Researcher: The target is the copper amine oxidase N-terminal domain-containing protein from Paenibacillus uliginis: MWGWGGNKRFALGVPRNSIDGIVYTPQRMQTPINVTINGELLTSSFPSIMSNSQITIPLKDTAKALRAELVITPSSSDTAKTLYTIKHNQTSASFRINQLQGEVNGKKVTLSSPPYITPGAIMIPVSLLKQMGLEVTWNSKLSELSISSK

The starting design is a 77-residue minibinder: QSKSEIYKNFLMNELKAFFEAALNEPDAENYMEMSYEFIMDEIDYVTKDEKLRAKLRKFVKKYFKKYLKEIRREKSQ

Computed backbone of the complex, before any changes:
Amino acid sequence: MWGWGGNKRFALGVPRNSIDGIVYTPQRMQTPINVTINGELLTSSFPSIMSNSQITIPLKDTAKALRAELVITPSSSDTAKTLYTIKHNQTSASFRINQLQGEVNGKKVTLSSPPYITPGAIMIPVSLLKQMGLEVTWNSKLSELSISSK
Amino acid sequence: QSKSEIYKNFLMNELKAFFEAALNEPDAENYMEMSYEFIMDEIDYVTKDEKLRAKLRKFVKKYFKKYLKEIRREKSQ
């Protein structure tokens, strides 16, 4: 029964706390992967994860490796509406935790999976970097994701 | 609401959520310490005002110590 209708797992008492932006992610079928950014191995306390054919990567360490700026803008009306912005070169992308809608240079985009918070890290879908114009390549033989700003 | 109050609410909401999650973890102290370091680092992305950063760091540290004591009490039996 495990995995039958993923919502049932959350309904069966798996802890959830979405009020403050923490989203519990099912841990089954998650595979750590290696990530290189501009030819250098991404080092992080949190591994990049392949789950359900979706790749999520740690926001802060990715931004540092890209030499991108990260800005957090808490909402005046609702802390759950906090906006996260990553700026790389002349491209600005923004998103909210647990939301599929983001923006790139003011245009709405649909993310491949929602950004989420795990203890100690914000995880973002690698599709956001593709939508920012970065080259993203998956090598299945090496279980390696390559991200290039060029 | 002032920007200081908005930022304190954001950080406090995160700290509380991590504390509640930590109670369900085998190593609750390590979980809470990692969460604290994450929140302290977020402050630099919320504001560039150094006086406000210092105020927010003091605020988060105060409540982190409170939550950490609570975790330790739960484990000491």
């Amino acid at each position: 029964m495990w995995g039958w209708g993923g919502n049932k797992r959350f309904a069966l008492g798996v802890p959830r706390n979405s009020i403050d932006g923490i989203v519990y992610t099912p841990q089954r079928m998650q595979t750590p992967i290696n990530v290189t950014i501009n030819g250098e191995l991404l080092t992080s306390s949190f591994p990049s994860i392949m789950s359900n054919s979706q790749i999520t990567i740690p926001l802060k360490d990715t931004a540092k490796a890209l030499r991108a700026e990260l800005v957090i803008t808490p909402s005046s009306s609702d802390t759950a509406k906090t906006l996260y912005t990553i700026k790389h070169n002349q491209t600005s992308a923004s998103f909210r935790i647990n939301q599929l809608q983001g923006e790139v240079n003011g245009k709405k985009v649909t993310l491949s999976s929602p950004p989420y918070i795990t203890p100690g890290a914000i995880m973002i879908p690698v599709s956001l970097l593709k939508q920012m114009g970065l080259e993203v390549t998956w090598n299945s033989k090496l279980s390696e994701l390559s991200i290039s700003s060029k | 609401q002032s920007k200081s109050e908005i930022y304190k609410n954001f950080l406090m909401n995160e700290l509380k959520a991590f504390f509640e999650a930590a109670l369900n973890e085998p190593d609750a102290e390590n979980y809470m310490e990692m969460s604290y370091e994450f929140i302290m680092d977020e402050i630099d992305y919320v504001t560039k005002d150094e006086k406000l950063r210092a105020k927010l760091r003091k605020f988060v540290k105060k409540y982190f110590k409170k939550y950490l004591k609570e975790i330790r009490r739960e484990k000491s039996q």

How does it sit?

Modeller: Every structure and binding effect here is predicted; none of these binders has been made or tested. On binder helix 1, I6, Y7 and F10 gather around target P74, N13 hydrogen-bonds to target T79, and F18 meets target I117. On helix 2, Y31 and F38 cover the target's 119–122 stretch, D41 forms a salt bridge with target K60, and E42, Y45 and V46 lie against target I72.

Researcher: If we swap Q1→L and F10→T into the binder, does it hold the target any differently?

Modeller: Yes, it is predicted to lose much of its hold, so the start remains the working design. No reliable pose emerges. Q1, at the tip, only grazes target S76, whereas F10 covers target I72, P74 and T82. Small, polar threonine probably cannot replace that ring.

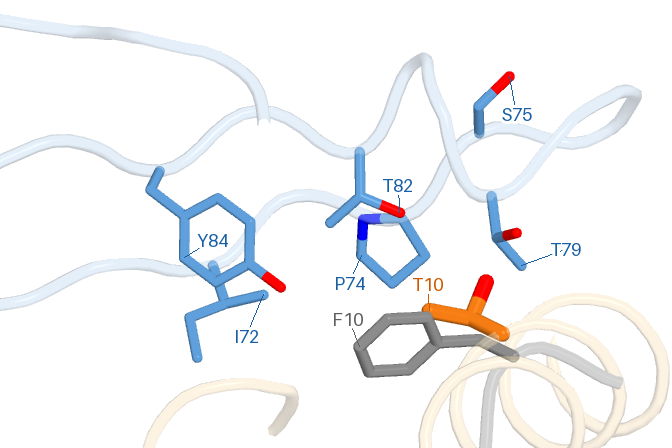
F10→T near target I72, P74 and T82, with the old side chain gray, the new one orange and target residues blue. In every panel, a dashed line is a polar contact in that particular model; the description keeps to bonds found in a majority of the models.

Researcher: A17→S with Y45→D: keep or toss?

Modeller: Keep; predicted binding improves, and both enter the working design. D45 retains tyrosine's packing against target L70 and I72 and its backbone hydrogen bond to I72, while adding a salt bridge to target K60. The pose shifts, and binder D41 gains a backbone hydrogen bond with K60. S17, on helix 1, makes no lasting contact, so the charge pair is the likelier cause.

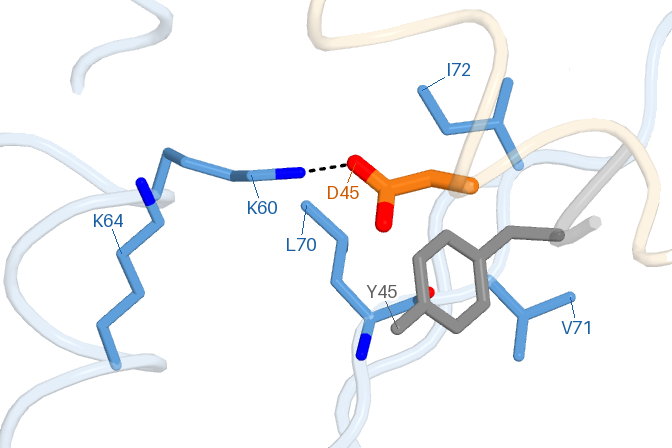
Y45→D beside target K60, L70 and I72.

Researcher: Should I expect F10→I, N13→F and F38→I to leave binding intact?

Modeller: Expect a change, much for the worse, with no dependable pose. Two aromatic rings go, one from target P74 and one from target G120–I122, and phenylalanine cannot make N13's hydrogen bond to target T79. Any of these could matter.

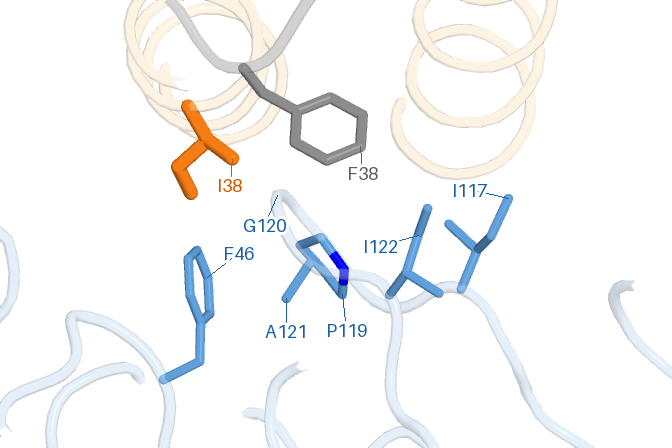
F38→I near target G120, A121 and I122.

Researcher: How would you classify N13→S, F18→W and D27→W?

Modeller: Detrimental to predicted affinity. S13 keeps the hydrogen bond to target T79, W18 extends its packing from target I117 and P119 to T118 and G120, and W27, in a loop, only brushes target W4. These contacts don't explain the decline.

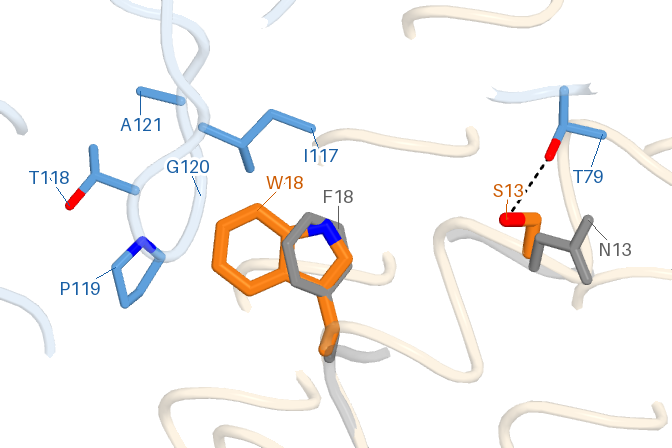
F18→W and N13→S with target T79 and I117–A121.

Researcher: Are F10→M, N13→Q and V46→I a gain, a loss or neutral?

Modeller: A large predicted loss, leaving the placement uncertain. F10 and V46 share target I72 and P74, where flexible methionine and bulkier isoleucine may fit poorly. Glutamine also lengthens the side chain that meets target T79.

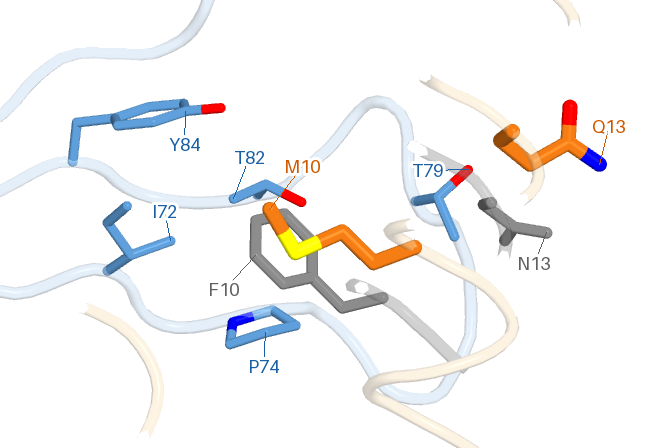
F10→M and N13→Q near target I72, P74 and T79.

Researcher: With E37→R, D45→G and K48→P, does the hold change?

Modeller: Yes, the predicted hold is far weaker, and the pose moves. G45 keeps the backbone bond to target I72 but loses the packing and the salt bridge to target K60; glycine also tends to loosen helices. Position 37 on helix 2 has no stable contact either way, and loop residue 48 loses a faint one with target E69.

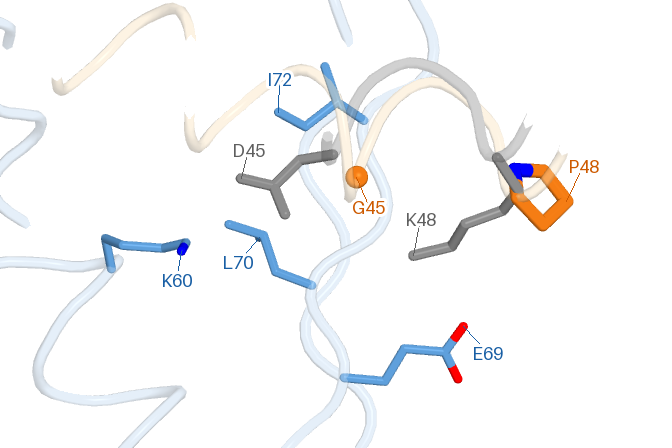
D45→G and K48→P with target K60, E69, L70 and I72.

Researcher: Keep or toss M34→W, D45→Y and V46→F?

Modeller: Toss; predicted binding worsens sharply, without a settled pose. Tyrosine gives up the charge facing target K60. The other two helix 2 rings may crowd the spots where M34 meets target F46 and binder V46 meets target I72 and P74.

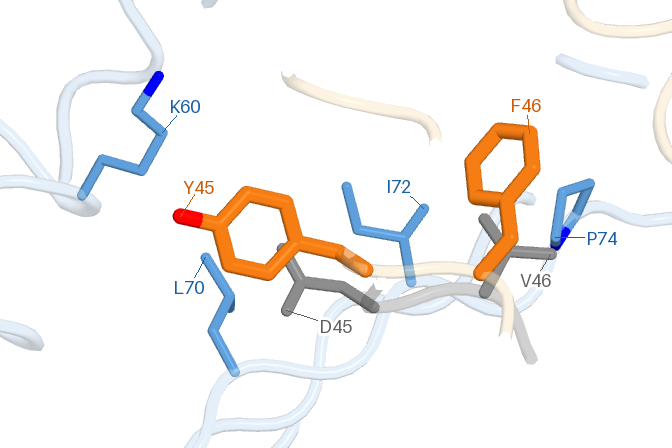
D45→Y and V46→F near target K60, I72 and P74.

Researcher: Would I6→E with E25→A leave binding intact or change it?

Modeller: Change it, greatly for the worse in the prediction. E6 hydrogen-bonds to the backbone of target S76 but loses isoleucine's packing on target P74. Loop position 25 makes no consistent contact either way, suggesting that the new bond is a poor trade for nonpolar cover.

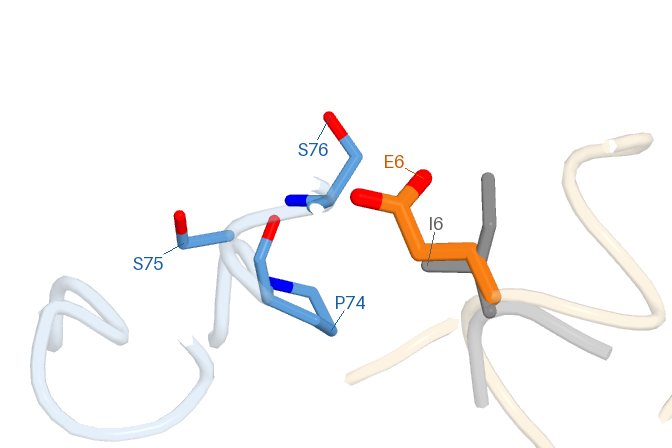
I6→E beside target P74, S75 and S76.

Researcher: Are Q1→Y, N30→D and D45→N enhancing, neutral or detrimental?

Modeller: Strongly detrimental, as modelled. Y1 still just skims target S76, and position 30 on helix 2 remains without a stable contact. N45 keeps the packing on target L70 and I72 and hydrogen-bonds to target K60 and the L70 backbone, but the salt bridge disappears. Asparagine has nearly aspartate's shape, which points to charge, though the substitution isn't isolated.

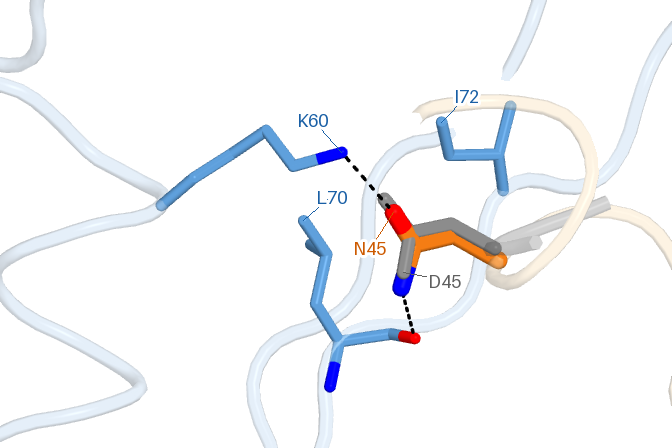
D45→N with target K60, L70 and I72.

Researcher: What label goes on F10→P, N13→H and D45→I?

Modeller: A heavy predicted loss, with no trustworthy pose. Proline removes the ring over target P74 and may kink helix 1, histidine alters the partner of target T79, and isoleucine offers target K60 no charge.

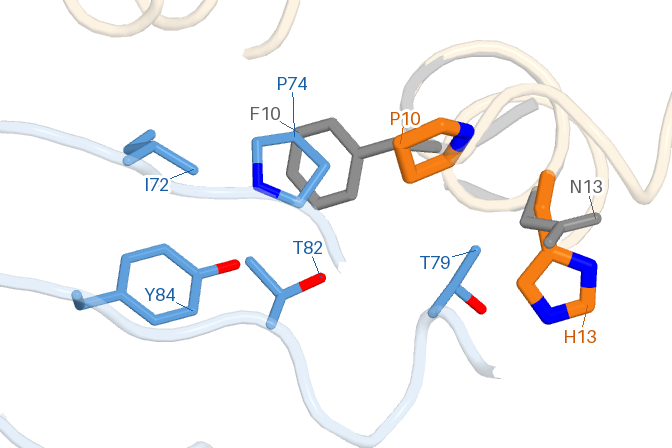
F10→P and N13→H, overlaid on the earlier pose, near target I72, P74 and T79.

Researcher: Does swapping in F10→I, E25→N and E42→Q alter the hold?

Modeller: Yes, the predicted hold falls steeply, and the placement is unresolved. E25 has no regular contact, and E42 rests on target I72. I suspect position 10, since isoleucine is hydrophobic but lacks phenylalanine's broad face.

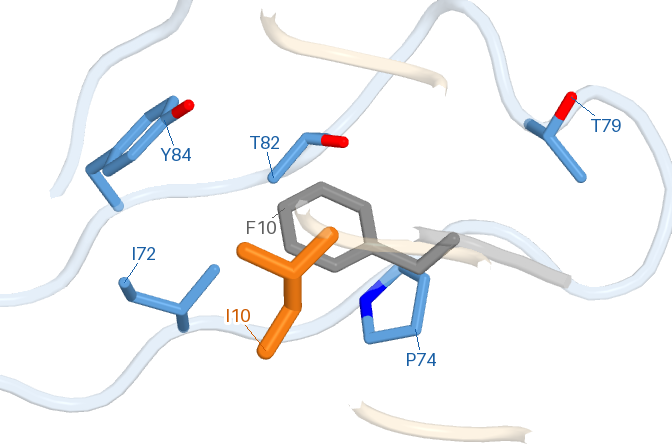
F10→I near target I72, P74 and T82.

Researcher: F10→Y with E14→S: keep or toss?

Modeller: Toss; predicted binding is far worse. Y10 still packs against target I72, P74 and T82 and adds a hydrogen bond to target Y84, while position 14 on helix 1 loses its light touch on target Y84 and I117. The pose shifts, perhaps to accommodate the hydroxyl, but the contacts hardly explain so large a drop.

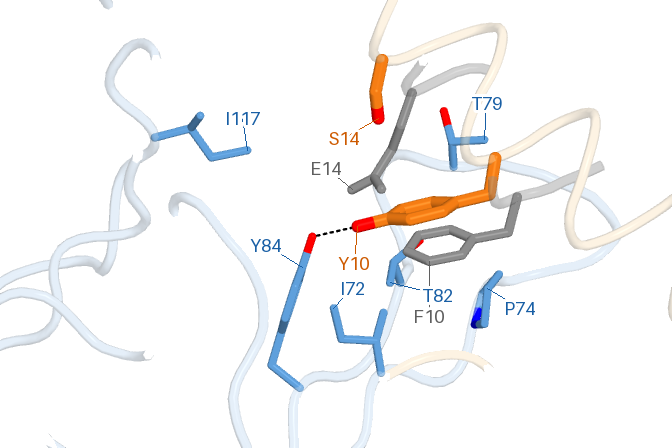
F10→Y and E14→S with target I72, P74, Y84 and I117.

Researcher: Should I expect S35→A, F38→L and E42→Q to change binding?

Modeller: Yes, for the better by prediction, and all three helix 2 substitutions join the working design. L38 keeps target G120 and A121 but trades I122 for I117. A35 still only brushes target P119 and G120, and Q42 stays on target I72. Binder F18 now reaches target T118, and binder M34 forms a backbone hydrogen bond with G120. Smaller leucine may let the helix settle closer, though credit cannot be divided.

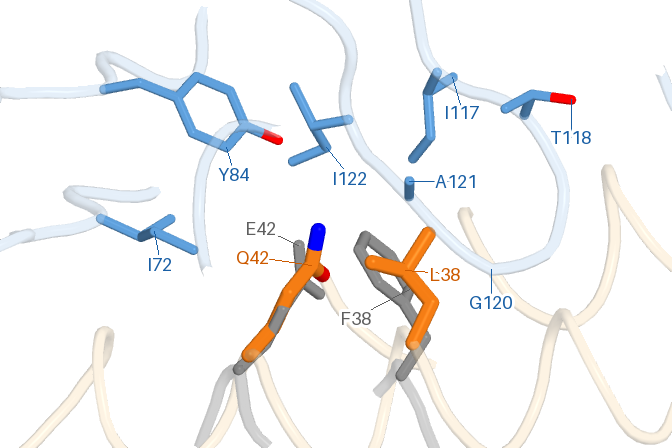
F38→L and E42→Q with target I72, I117, G120, A121 and I122.

Researcher: How do F18→Y and Y31→F classify?

Modeller: Highly detrimental to predicted affinity. Both rings still touch target P119, but Y18 loses target T118. As the pose shifts, binder L38 leaves target I117 and D45 stops packing against target K60, although binder K48 gains a salt bridge with target E69. Adding one hydroxyl and removing another seems to disturb the wider fit.

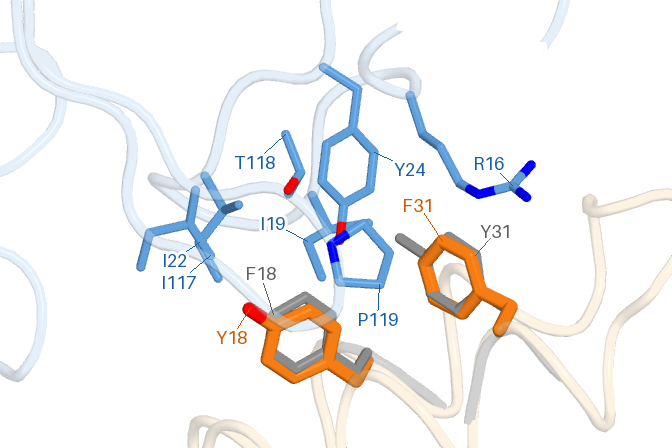
F18→Y and Y31→F near target I117, T118 and P119, with the old binder overlaid on the new pose.

Researcher: Gain, loss or neutral for Y7→F, N9→M and D41→L?

Modeller: A large predicted loss, with no convincing pose. Y7, against target P74, loses its hydroxyl; N9, on helix 1, only grazes target T79. D41 bonds to target K60 through a backbone contact, but its negative charge may also help near that lysine.

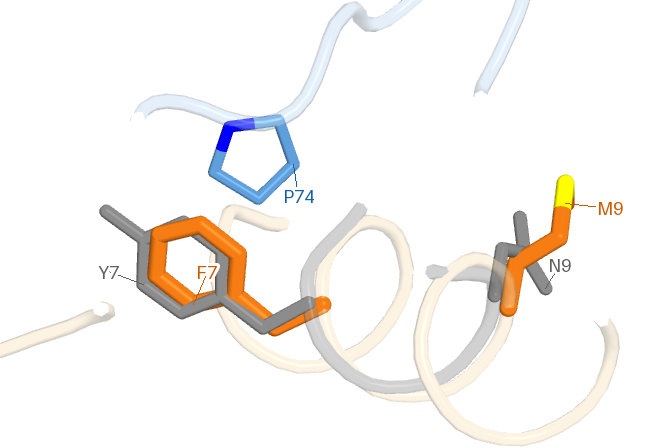
Y7→F and N9→M, overlaid on the earlier pose, with target P74.

Researcher: Do N9→G and L38→I make it hold differently?

Modeller: Yes, it is predicted to hold less well. I38 exchanges target I117 and G120 for I122. In the shifted pose, binder Q42 gains target Y84 and I122, but binder I6 leaves target P74 and M34 leaves target F46. Isoleucine's branch near the backbone may fit less well, while G9, still grazing target T79, may weaken helix 1.

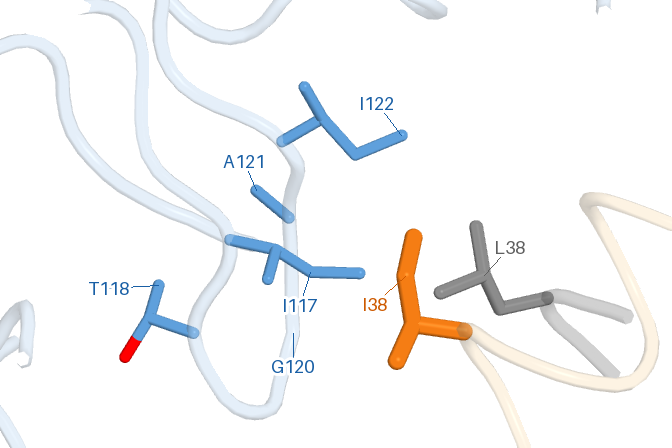
L38→I with target I117, G120, A121 and I122.

Researcher: Keep or toss F18→A with A35→G?

Modeller: Toss; predicted binding worsens. A18 gives up target I117–P119 and meets the target's own F10 instead, while G35 makes only glancing contacts. The pose moves, and binder M34, L38 and D45 each lose some packing. The ring at 18 probably helps seat the binder.

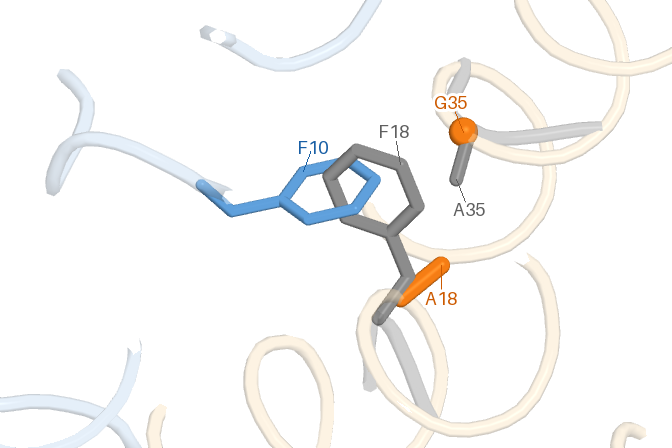
F18→A and A35→G near target F10, with the old binder overlaid on the new pose.

Researcher: Would I6→Y, E25→K and D45→N leave binding intact?

Modeller: No, expect it to become much worse, with no credible pose. Tyrosine may be too bulky beside target P74 and S76, asparagine cannot form the salt bridge to target K60, and lysine reverses a charge that only brushes target W4.

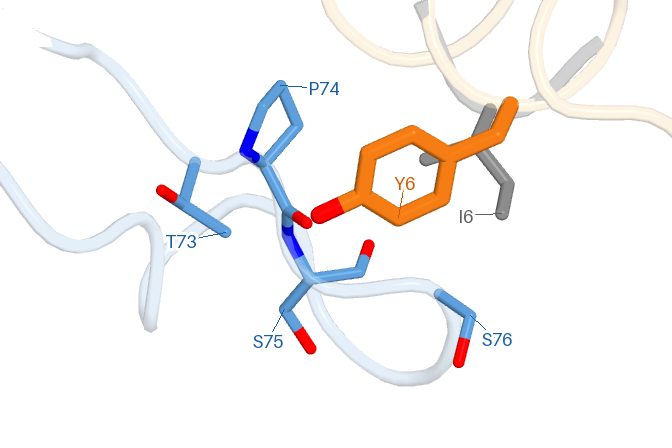
I6→Y, overlaid on the earlier pose, near target P74, S75 and S76.

Researcher: Which design comes out best?

Modeller: The one carrying A17→S, S35→A, F38→L, E42→Q and Y45→D. It is predicted to bind far better than the start, with a confidently modelled interface.

Its sequence is: QSKSEIYKNFLMNELKSFFEAALNEPDAENYMEMAYELIMDQIDDVTKDEKLRAKLRKFVKKYFKKYLKEIRREKSQ

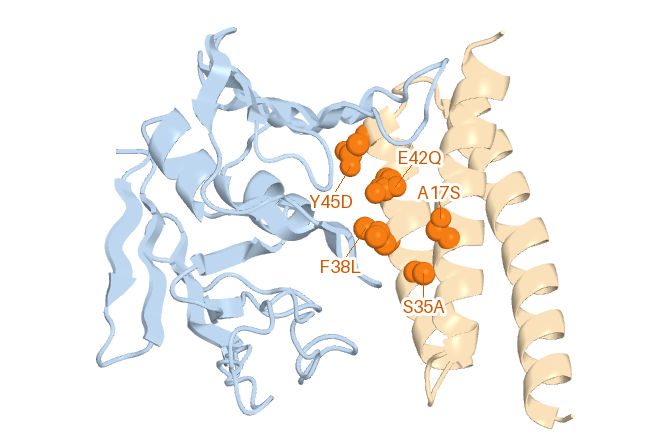
The final complex, with the target pale blue, the binder pale orange and side chains differing from the start as orange spheres.

Researcher: What does this target want from a binder?

Modeller: The predictions favor nonpolar cover on two patches, plus a charge pair. Around target I72 and P74, that means binder I6, Y7, F10 and V46, with Q42 alongside and N13 hydrogen-bonding to target T79. Along target I117–A121, it means rings at 18 and 31, leucine at 38, and M34, which also reaches target F46. Facing target K60, they favor aspartate at 45, whose backbone bonds to target I72, with D41 nearby.

They disfavor replacing F10, even with tyrosine, removing the charge at 45, putting glutamate or tyrosine at 6, and using isoleucine at 38 or alanine, tyrosine or tryptophan at 18. Every round combines substitutions, so these preferences are inferences, and an added hydrogen bond or extra packing does not by itself promise better predicted binding.